The starting design is a 112-residue nanobody, modelled against an acetyltransferase with both its CDR loops and its framework in contact. No experiments stand behind what follows: every structure and outcome is a prediction.

Target: MKSLLRDDVLKGRKPFTWRRILLRCWRQPGKRFIVWWRIANCLFLQGGTFRRWAAFRINRKLESQYNTEIMLGADIGGGFRITHFHGVVITHNVVIGKNLLIRQNTTIGTKNNYGDRLITIGDNVNIGANSCIIGDQITIGDNVTIGAMSFINKDIPSNCTVYTEKVLSIKVAAAK

Starting nanobody: EVQLVESGGGLVQAGGSLRLSCVASGITSKLPNSAWYRQPPGNERDWVATINDRVTRYADSVKGRFTVSRDNAKNTLYLQMNSLEPEDTATYYCWDYKRKIWGQGTLVTVSS

In silico complex, binder last:
Amino acid sequence: MKSLLRDDVLKGRKPFTWRRILLRCWRQPGKRFIVWWRIANCLFLQGGTFRRWAAFRINRKLESQYNTEIMLGADIGGGFRITHFHGVVITHNVVIGKNLLIRQNTTIGTKNNYGDRLITIGDNVNIGANSCIIGDQITIGDNVTIGAMSFINKDIPSNCTVYTEKVLSIKVAAAK
Amino acid sequence: EVQLVESGGGLVQAGGSLRLSCVASGITSKLPNSAWYRQPPGNERDWVATINDRVTRYADSVKGRFTVSRDNAKNTLYLQMNSLEPEDTATYYCWDYKRKIWGQGTLVTVSS
């Protein structure tokens, strides 16, 4: 947890202290979500009835306050950033590498509610706004940029830019 | 009741190797989406490695030294640990992503 918070909040530049974490949360309110989610996820992973109950209570409050649901049990590497806390949903069926950047109204989720499901995402992935990664066993490599308004349901190799093609129609209003 | 049982831990000198095993008991199903975590003395549980049907992924601190694998016929997850360092000293746990359960752990001690 502490090394993850150092990467998330202090960008790995200074030694971890709770004083530094609290100062950053005061200056950058968006960091508050990440800190509390890491705490809740750590409690969940430790196990035990009370710790998991407390973790779920924390995460329910985060969902209400930030309109962002990251299910407990998700494995997300350090340097995790959310730019806008509006409508972000991430399933617990994920293993995500370092430096994930995810924007608003974005879903990482499974297709079904049964079976063996895991979405794997590498390091340095940048997910554009209003995008969905939906599948039961999708693999996305390292250094991938996903364009805005993209629907991803297939494996994506490392070192690429991927986007859903869009068709724009422009109809100019006729002059009288 | 499904249980995960880790084994293969012990005392080893720096530079040595160990192979950890994690066997699922109480089920006939596979362990296709699994991970290894470790908890150093006095510290929190840290992610080590993940394996699924398509890829393996490793923490930076263990890349090139540790290899995760599995044998679906035996419902067994393995962690091959090479070039061990004193900072690798920890209790090692396997994790089942589907069932969200831990094993009881196996202690690895690396002496200088």

Numbering runs sequentially along each chain, without an antibody scheme. The nanobody's CDR2, helped by Asn33 and Tyr97, covers the target's strand residues Val95, Leu118 and Thr120. Binder Trp95 and Trp102 meet Leu45 on a target helix, while framework Glu44 and Asp60 reach target Met1 and Lys98. Each mutant is built on, and compared with, the best design so far, called the incumbent.

## Asn33Tyr

Asn33, in the binder's CDR1, rests against target Leu118. The interaction is predicted to suffer with tyrosine here, and the starting design stays. The mutant cannot be placed reliably, perhaps because the ring needs more room than the site offers.

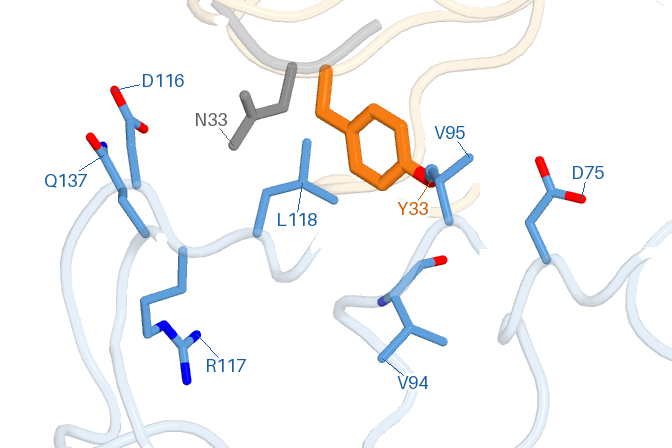
Asn33Tyr near target Asp116, Leu118 and Gln137, with the old side chain gray, the new one orange and target residues blue. Throughout, dashed lines are the polar contacts of just the one model drawn; the text follows the consensus of the predictions, so the two can differ.

## Pro32Ile

Pro32, also in CDR1, only grazes target Asp116. With isoleucine, the complex is expected to be more stable, and this mutant becomes the incumbent. Ile32 sits more fully against Asp116, although binder Asp53 loses a hydrogen bond to target Gln137. Closer packing or a less constrained backbone could explain the gain.

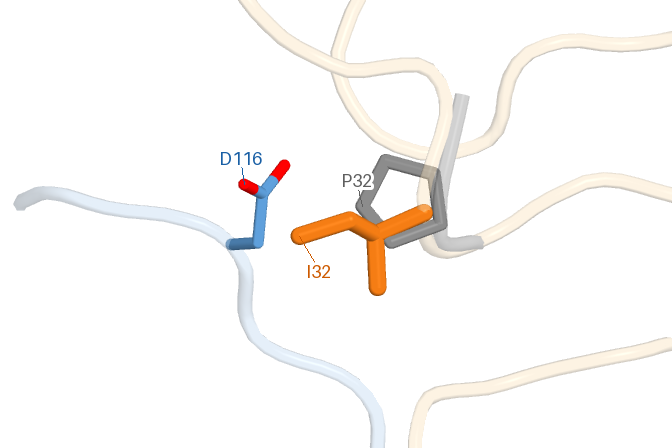
Pro32Ile beside target Asp116.

## Arg54Lys + Val55Thr

In CDR2, Arg54 hydrogen-bonds to the backbone of target Gln137 and forms a salt bridge with target Asp155, while Val55 contacts target Thr139. With both mutations, predicted binding improves, and the pair is kept. Lys54 preserves those polar links, Thr55 eases away from Thr139, and binder Asn52 gains a hydrogen bond to that threonine. The loop may fit better, but neither mutation can be credited alone.

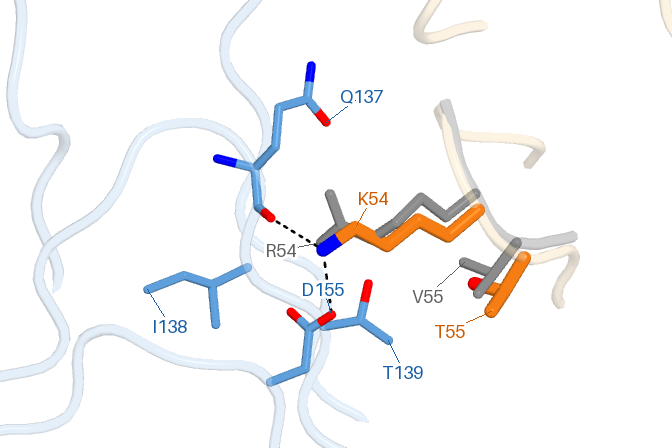
Arg54Lys + Val55Thr with target Gln137, Thr139 and Asp155.

## Ile32Phe + Tyr97Met

Binder Ile32 touches target Asp116, and Tyr97 of CDR3 lies against target Val95 and Leu118. In the calculations, this pair appears to compromise binding severely and is dropped. No dependable complex emerges, so either added bulk at 32 or the missing ring at 97 could be responsible.

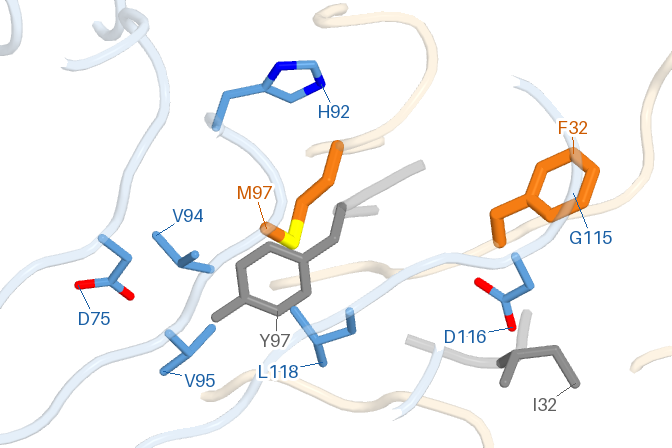
Ile32Phe + Tyr97Met near target Val95, Asp116 and Leu118.

## Lys30Arg + Arg57Lys

Lys30 of CDR1 brushes target Asp116, while Arg57 of CDR2 contacts target Thr120 and pairs with target Asp123. With these swaps applied, predicted binding is greatly reduced, and the incumbent stands. The mutant's placement is uncertain. Both charges are preserved, which suggests that side-chain shape matters at one or both sites.

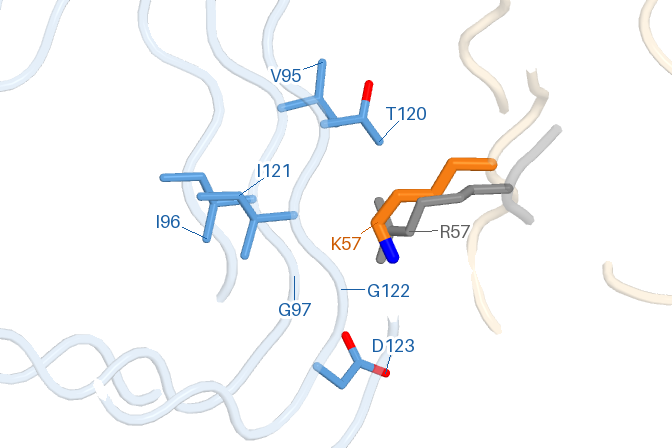
Arg57Lys near target Thr120 and Asp123.

## Lys100Gln

Lys100 of CDR3 hydrogen-bonds to target His92 and the backbone of target Gly73. The computed verdict on glutamine is neutral for binding, so the incumbent stays. Gln100 touches His92 without those bonds, and binder Asn33 gains one to target Gln137. The positive charge seems dispensable.

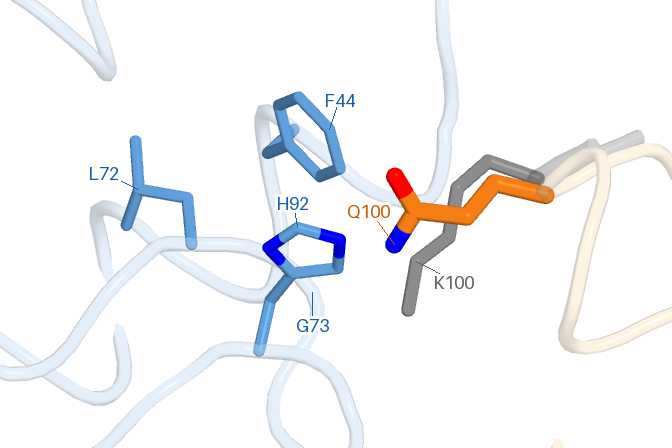
Lys100Gln with target Gly73 and His92.

## Tyr97Phe + Lys98Leu

Binder Tyr97 contacts target Val95 and Leu118, and binder Lys98 contacts target Gly115. The modelled interaction suffers in this mutant, which is set aside. Phe97 keeps the same partners and Leu98 meets target Asp116. Losing the hydroxyl, or a positive charge near that aspartate, may be the cost.

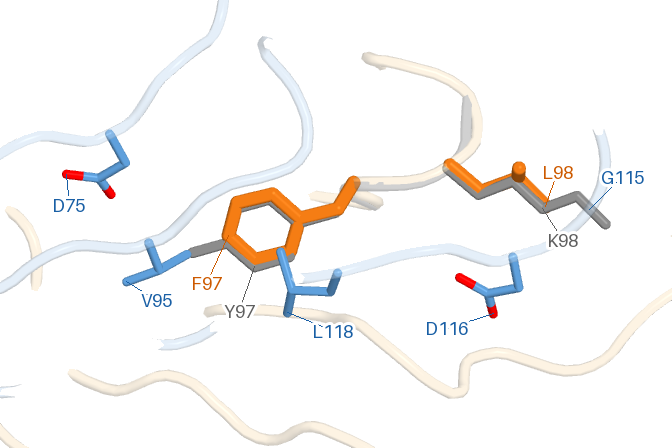
Tyr97Phe + Lys98Leu with target Val95, Asp116 and Leu118.

## Thr50Ala

Thr50 of CDR2 makes only glancing contact with target Val95 and Leu118. Assuming the binder acquires alanine, the complex is predicted to be less stable, so threonine stays. Ala50 meets Val95, binder Trp47 engages target Asp75, and binder Asn52 loses its bond to target Thr139. These mixed changes offer no clear explanation.

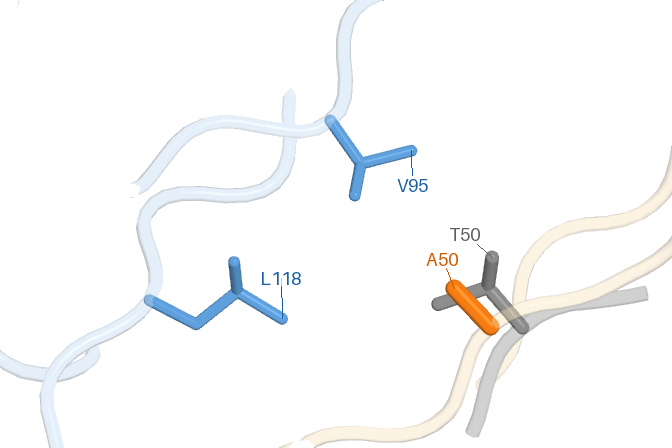
Thr50Ala with target Val95 and Leu118.

## Ile32His + Asn33Asp

Binder Ile32 and Asn33 rest on target Asp116 and Leu118, respectively. With this pair, computed binding weakens sharply, and neither mutation is retained. The model finds no convincing arrangement. A new negative charge near Asp116 is a plausible problem, but so is the loss of isoleucine.

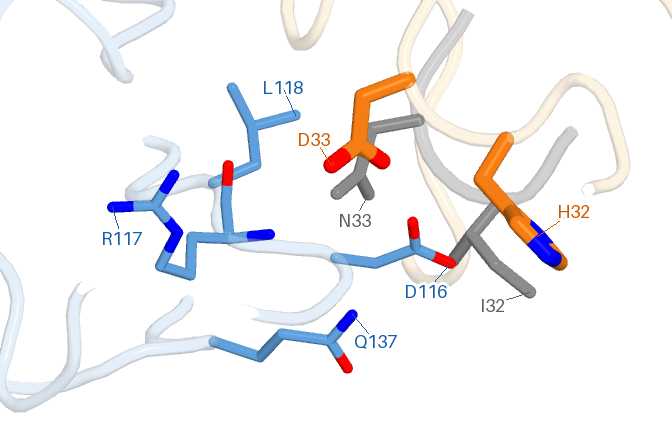
Ile32His + Asn33Asp near target Asp116 and Leu118.

## Thr50Lys + Lys100Gln

Binder Thr50 skims target Val95 and Leu118, while Lys100 bonds to target Gly73 and His92. In the predictions, the combination appears to boost binding and becomes the incumbent. Lys50 forms a salt bridge with target Asp75, to which binder Tyr97 now hydrogen-bonds too. Gln100 bonds to the Gly73 backbone. Since Lys100Gln alone was neutral, the lysine at 50 probably supplies the gain by complementing the aspartate.

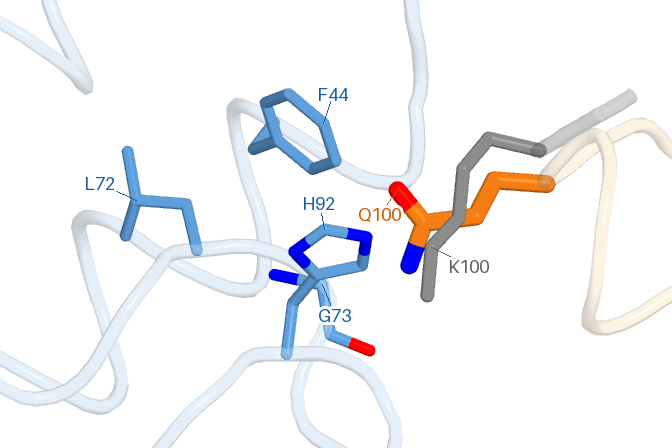
Lys100Gln with target Phe44, Gly73 and His92.

## Ile32Pro + Lys54Arg

Binder Ile32 touches target Asp116, and Lys54 links to target Gln137 and Asp155. With both starting residues restored, predicted binding is much reduced, so the incumbent remains. No trustworthy placement results. The earlier advantage of isoleucine over proline makes position 32 a suspect, though this pair cannot settle the matter.

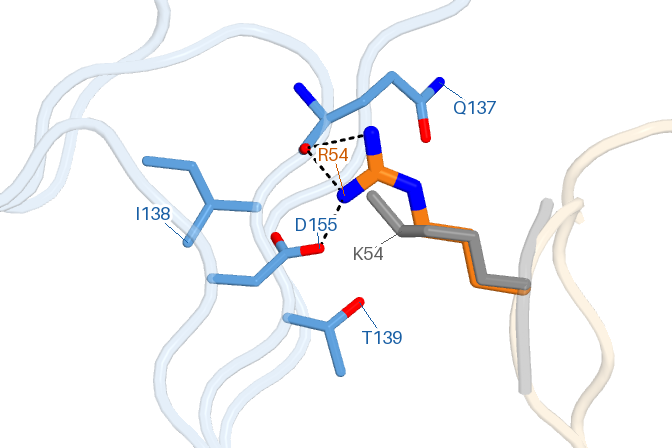
Lys54Arg near target Gln137 and Asp155.

## Asn52Leu

Asn52 of CDR2 hydrogen-bonds to target Thr120 and Thr139. The computed verdict on leucine is stabilizing for binding, and it is carried forward. Leu52 gives up those bonds and settles against target Val95 and Leu118. Shielding this hydrophobic patch from water is probably worth more than the lost polar contacts.

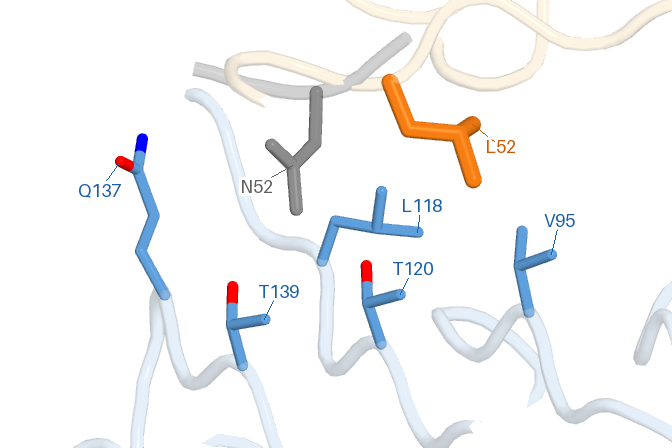
Asn52Leu with target Val95, Leu118, Thr120 and Thr139.

## Ile32Asn + Gln100Asp

Binder Ile32 contacts target Asp116, and Gln100 now leans on target Phe44. The predicted interaction suffers badly in this mutant, and it is discarded. With no reliable structure, the cause is open: position 32 loses its hydrophobic side chain, and position 100 brings a negative charge near an aromatic ring.

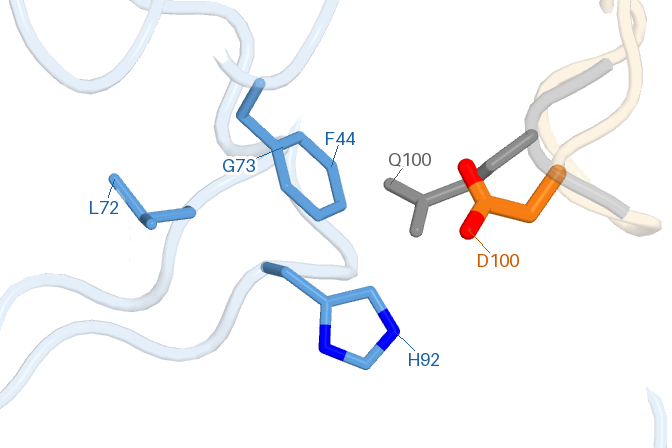
Ile32Asn + Gln100Asp, shown at position 100 near target Phe44 and His92.

## Ile32Asp + Asn33Lys

The binder's Ile32 and Asn33 still lie against target Asp116 and Leu118. With these mutations, the complex is expected to be far less stable, and the incumbent holds. Lys33 keeps Leu118 and bonds to target Thr120, but Asp32 has no lasting partner. The nanobody shifts, losing the contact between its Leu52 and Leu118 and the salt bridge from its Asp60 to target Lys98. Repulsion between Asp32 and Asp116 may contribute.

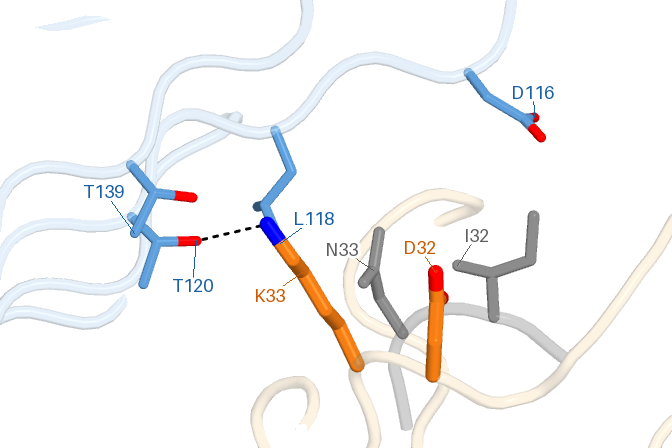
Ile32Asp + Asn33Lys with target Asp116, Leu118 and Thr120.

## Leu52Tyr

Binder Leu52 covers target Val95 and Leu118. With tyrosine, modelled binding weakens greatly, so leucine stays. Tyr52 retains both partners and adds target Thr120, so the contacts alone do not explain the loss. The patch may suit a compact aliphatic side chain better than a large ring with a hydroxyl.

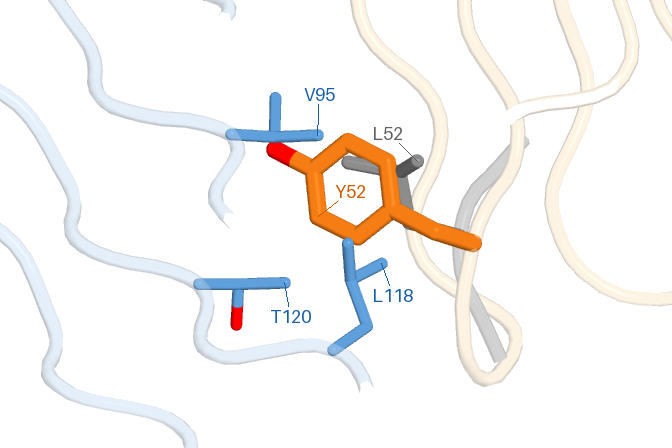
Leu52Tyr with target Val95, Leu118 and Thr120.

## Tyr97Phe + Gln100His

Binder Tyr97 hydrogen-bonds to target Asp75 and touches target Val95, while Gln100 meets target Phe44. In the calculations, the pair appears to compromise binding and is not kept. His100 adds contacts with target Gly73, His92 and Arg52, but Phe97 cannot hydrogen-bond to Asp75. Both Phe97 mutants have fared worse, hinting that the hydroxyl matters, although neither isolates it.

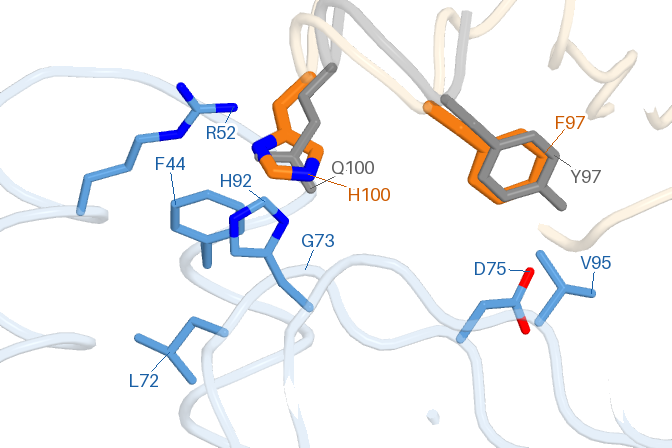
Tyr97Phe + Gln100His with target Phe44, Asp75, His92 and Val95.

## Arg57Asn

Binder Arg57 forms a salt bridge with target Asp123. With asparagine in its place, predicted binding is heavily reduced, and arginine stays. The shorter, uncharged Asn57 finds no consistent partner. Together with the earlier Lys57 double mutant, this suggests the site needs arginine's reach and broad charged tip.

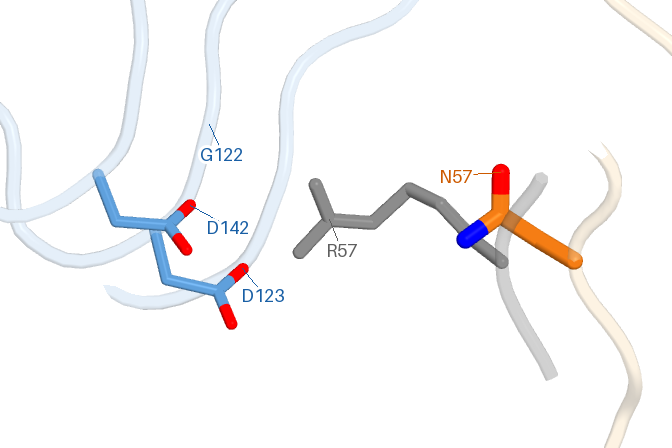
Arg57Asn near target Gly122, Asp123 and Asp142.

## Lys54Arg + Gln100Arg

Binder Lys54 by now has no persistent target contact, and Gln100 touches target Phe44. The computed verdict on the two arginines is neutral for binding, leaving the incumbent in place. Arg54 reaches target Thr139 and Asp155, and Arg100 bonds to target His92 and Asn93. The cost of desolvating and ordering these long side chains may offset their new bonds.

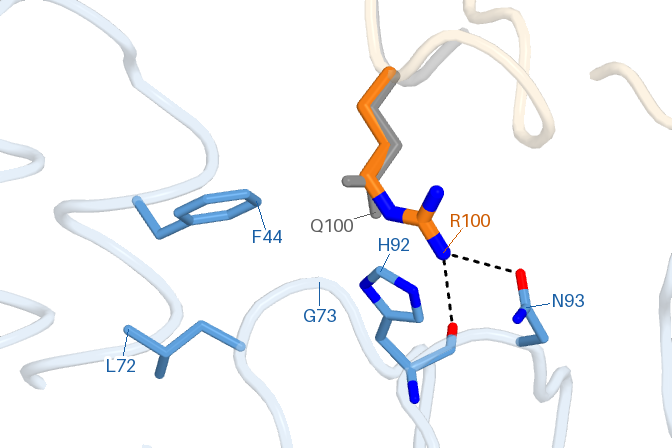
Gln100Arg with target Phe44, His92 and Asn93.

## What the target wants

The best design carries Pro32Ile, Thr50Lys, Asn52Leu, Arg54Lys, Val55Thr and Lys100Gln. It is predicted to bind far better than the start, with moderate confidence in the modelled interface.

Final nanobody: EVQLVESGGGLVQAGGSLRLSCVASGITSKLINSAWYRQPPGNERDWVAKILDKTTRYADSVKGRFTVSRDNAKNTLYLQMNSLEPEDTATYYCWDYKRQIWGQGTLVTVSS

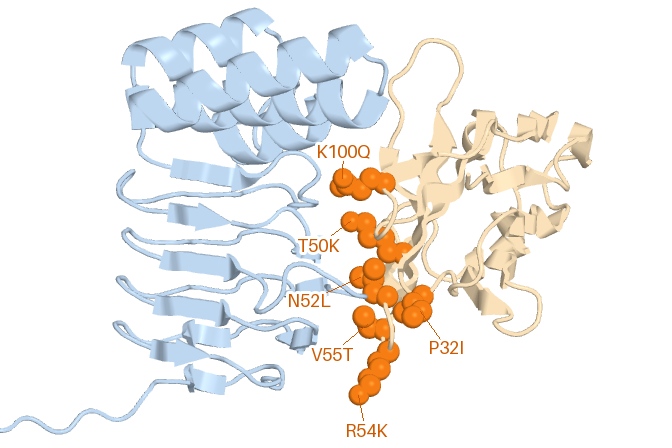
The final complex, with the target pale blue, the binder pale orange and side chains that differ from the start as orange spheres.

The predictions favor a hydrophobic center flanked by complementary charges. Target Val95 and Leu118 suit leucine at binder position 52. Target Asp75 suits lysine at 50 and probably tyrosine at 97, and target Asp123 suits arginine at 57. In CDR1, isoleucine at 32 and asparagine at 33 are favored, though most alternatives were tried only in pairs.

Binder Lys98 also pairs with target Asp116. The contacts of binder Glu44 with the target's N-terminus, Asp60 with target Lys98, and Trp95 and Trp102 with target Leu45 persist, but were never tested by mutation. Position 54 appears to accept lysine or arginine, and position 100 accepts those or glutamine.

The predictions argue against tyrosine at 33 or 52, alanine at 50 and giving up Arg57, and more tentatively against acidic residues at 32, 33 or 100. They also caution against adding contacts for their own sake, since several mutants touch more of the target without any expected gain in binding.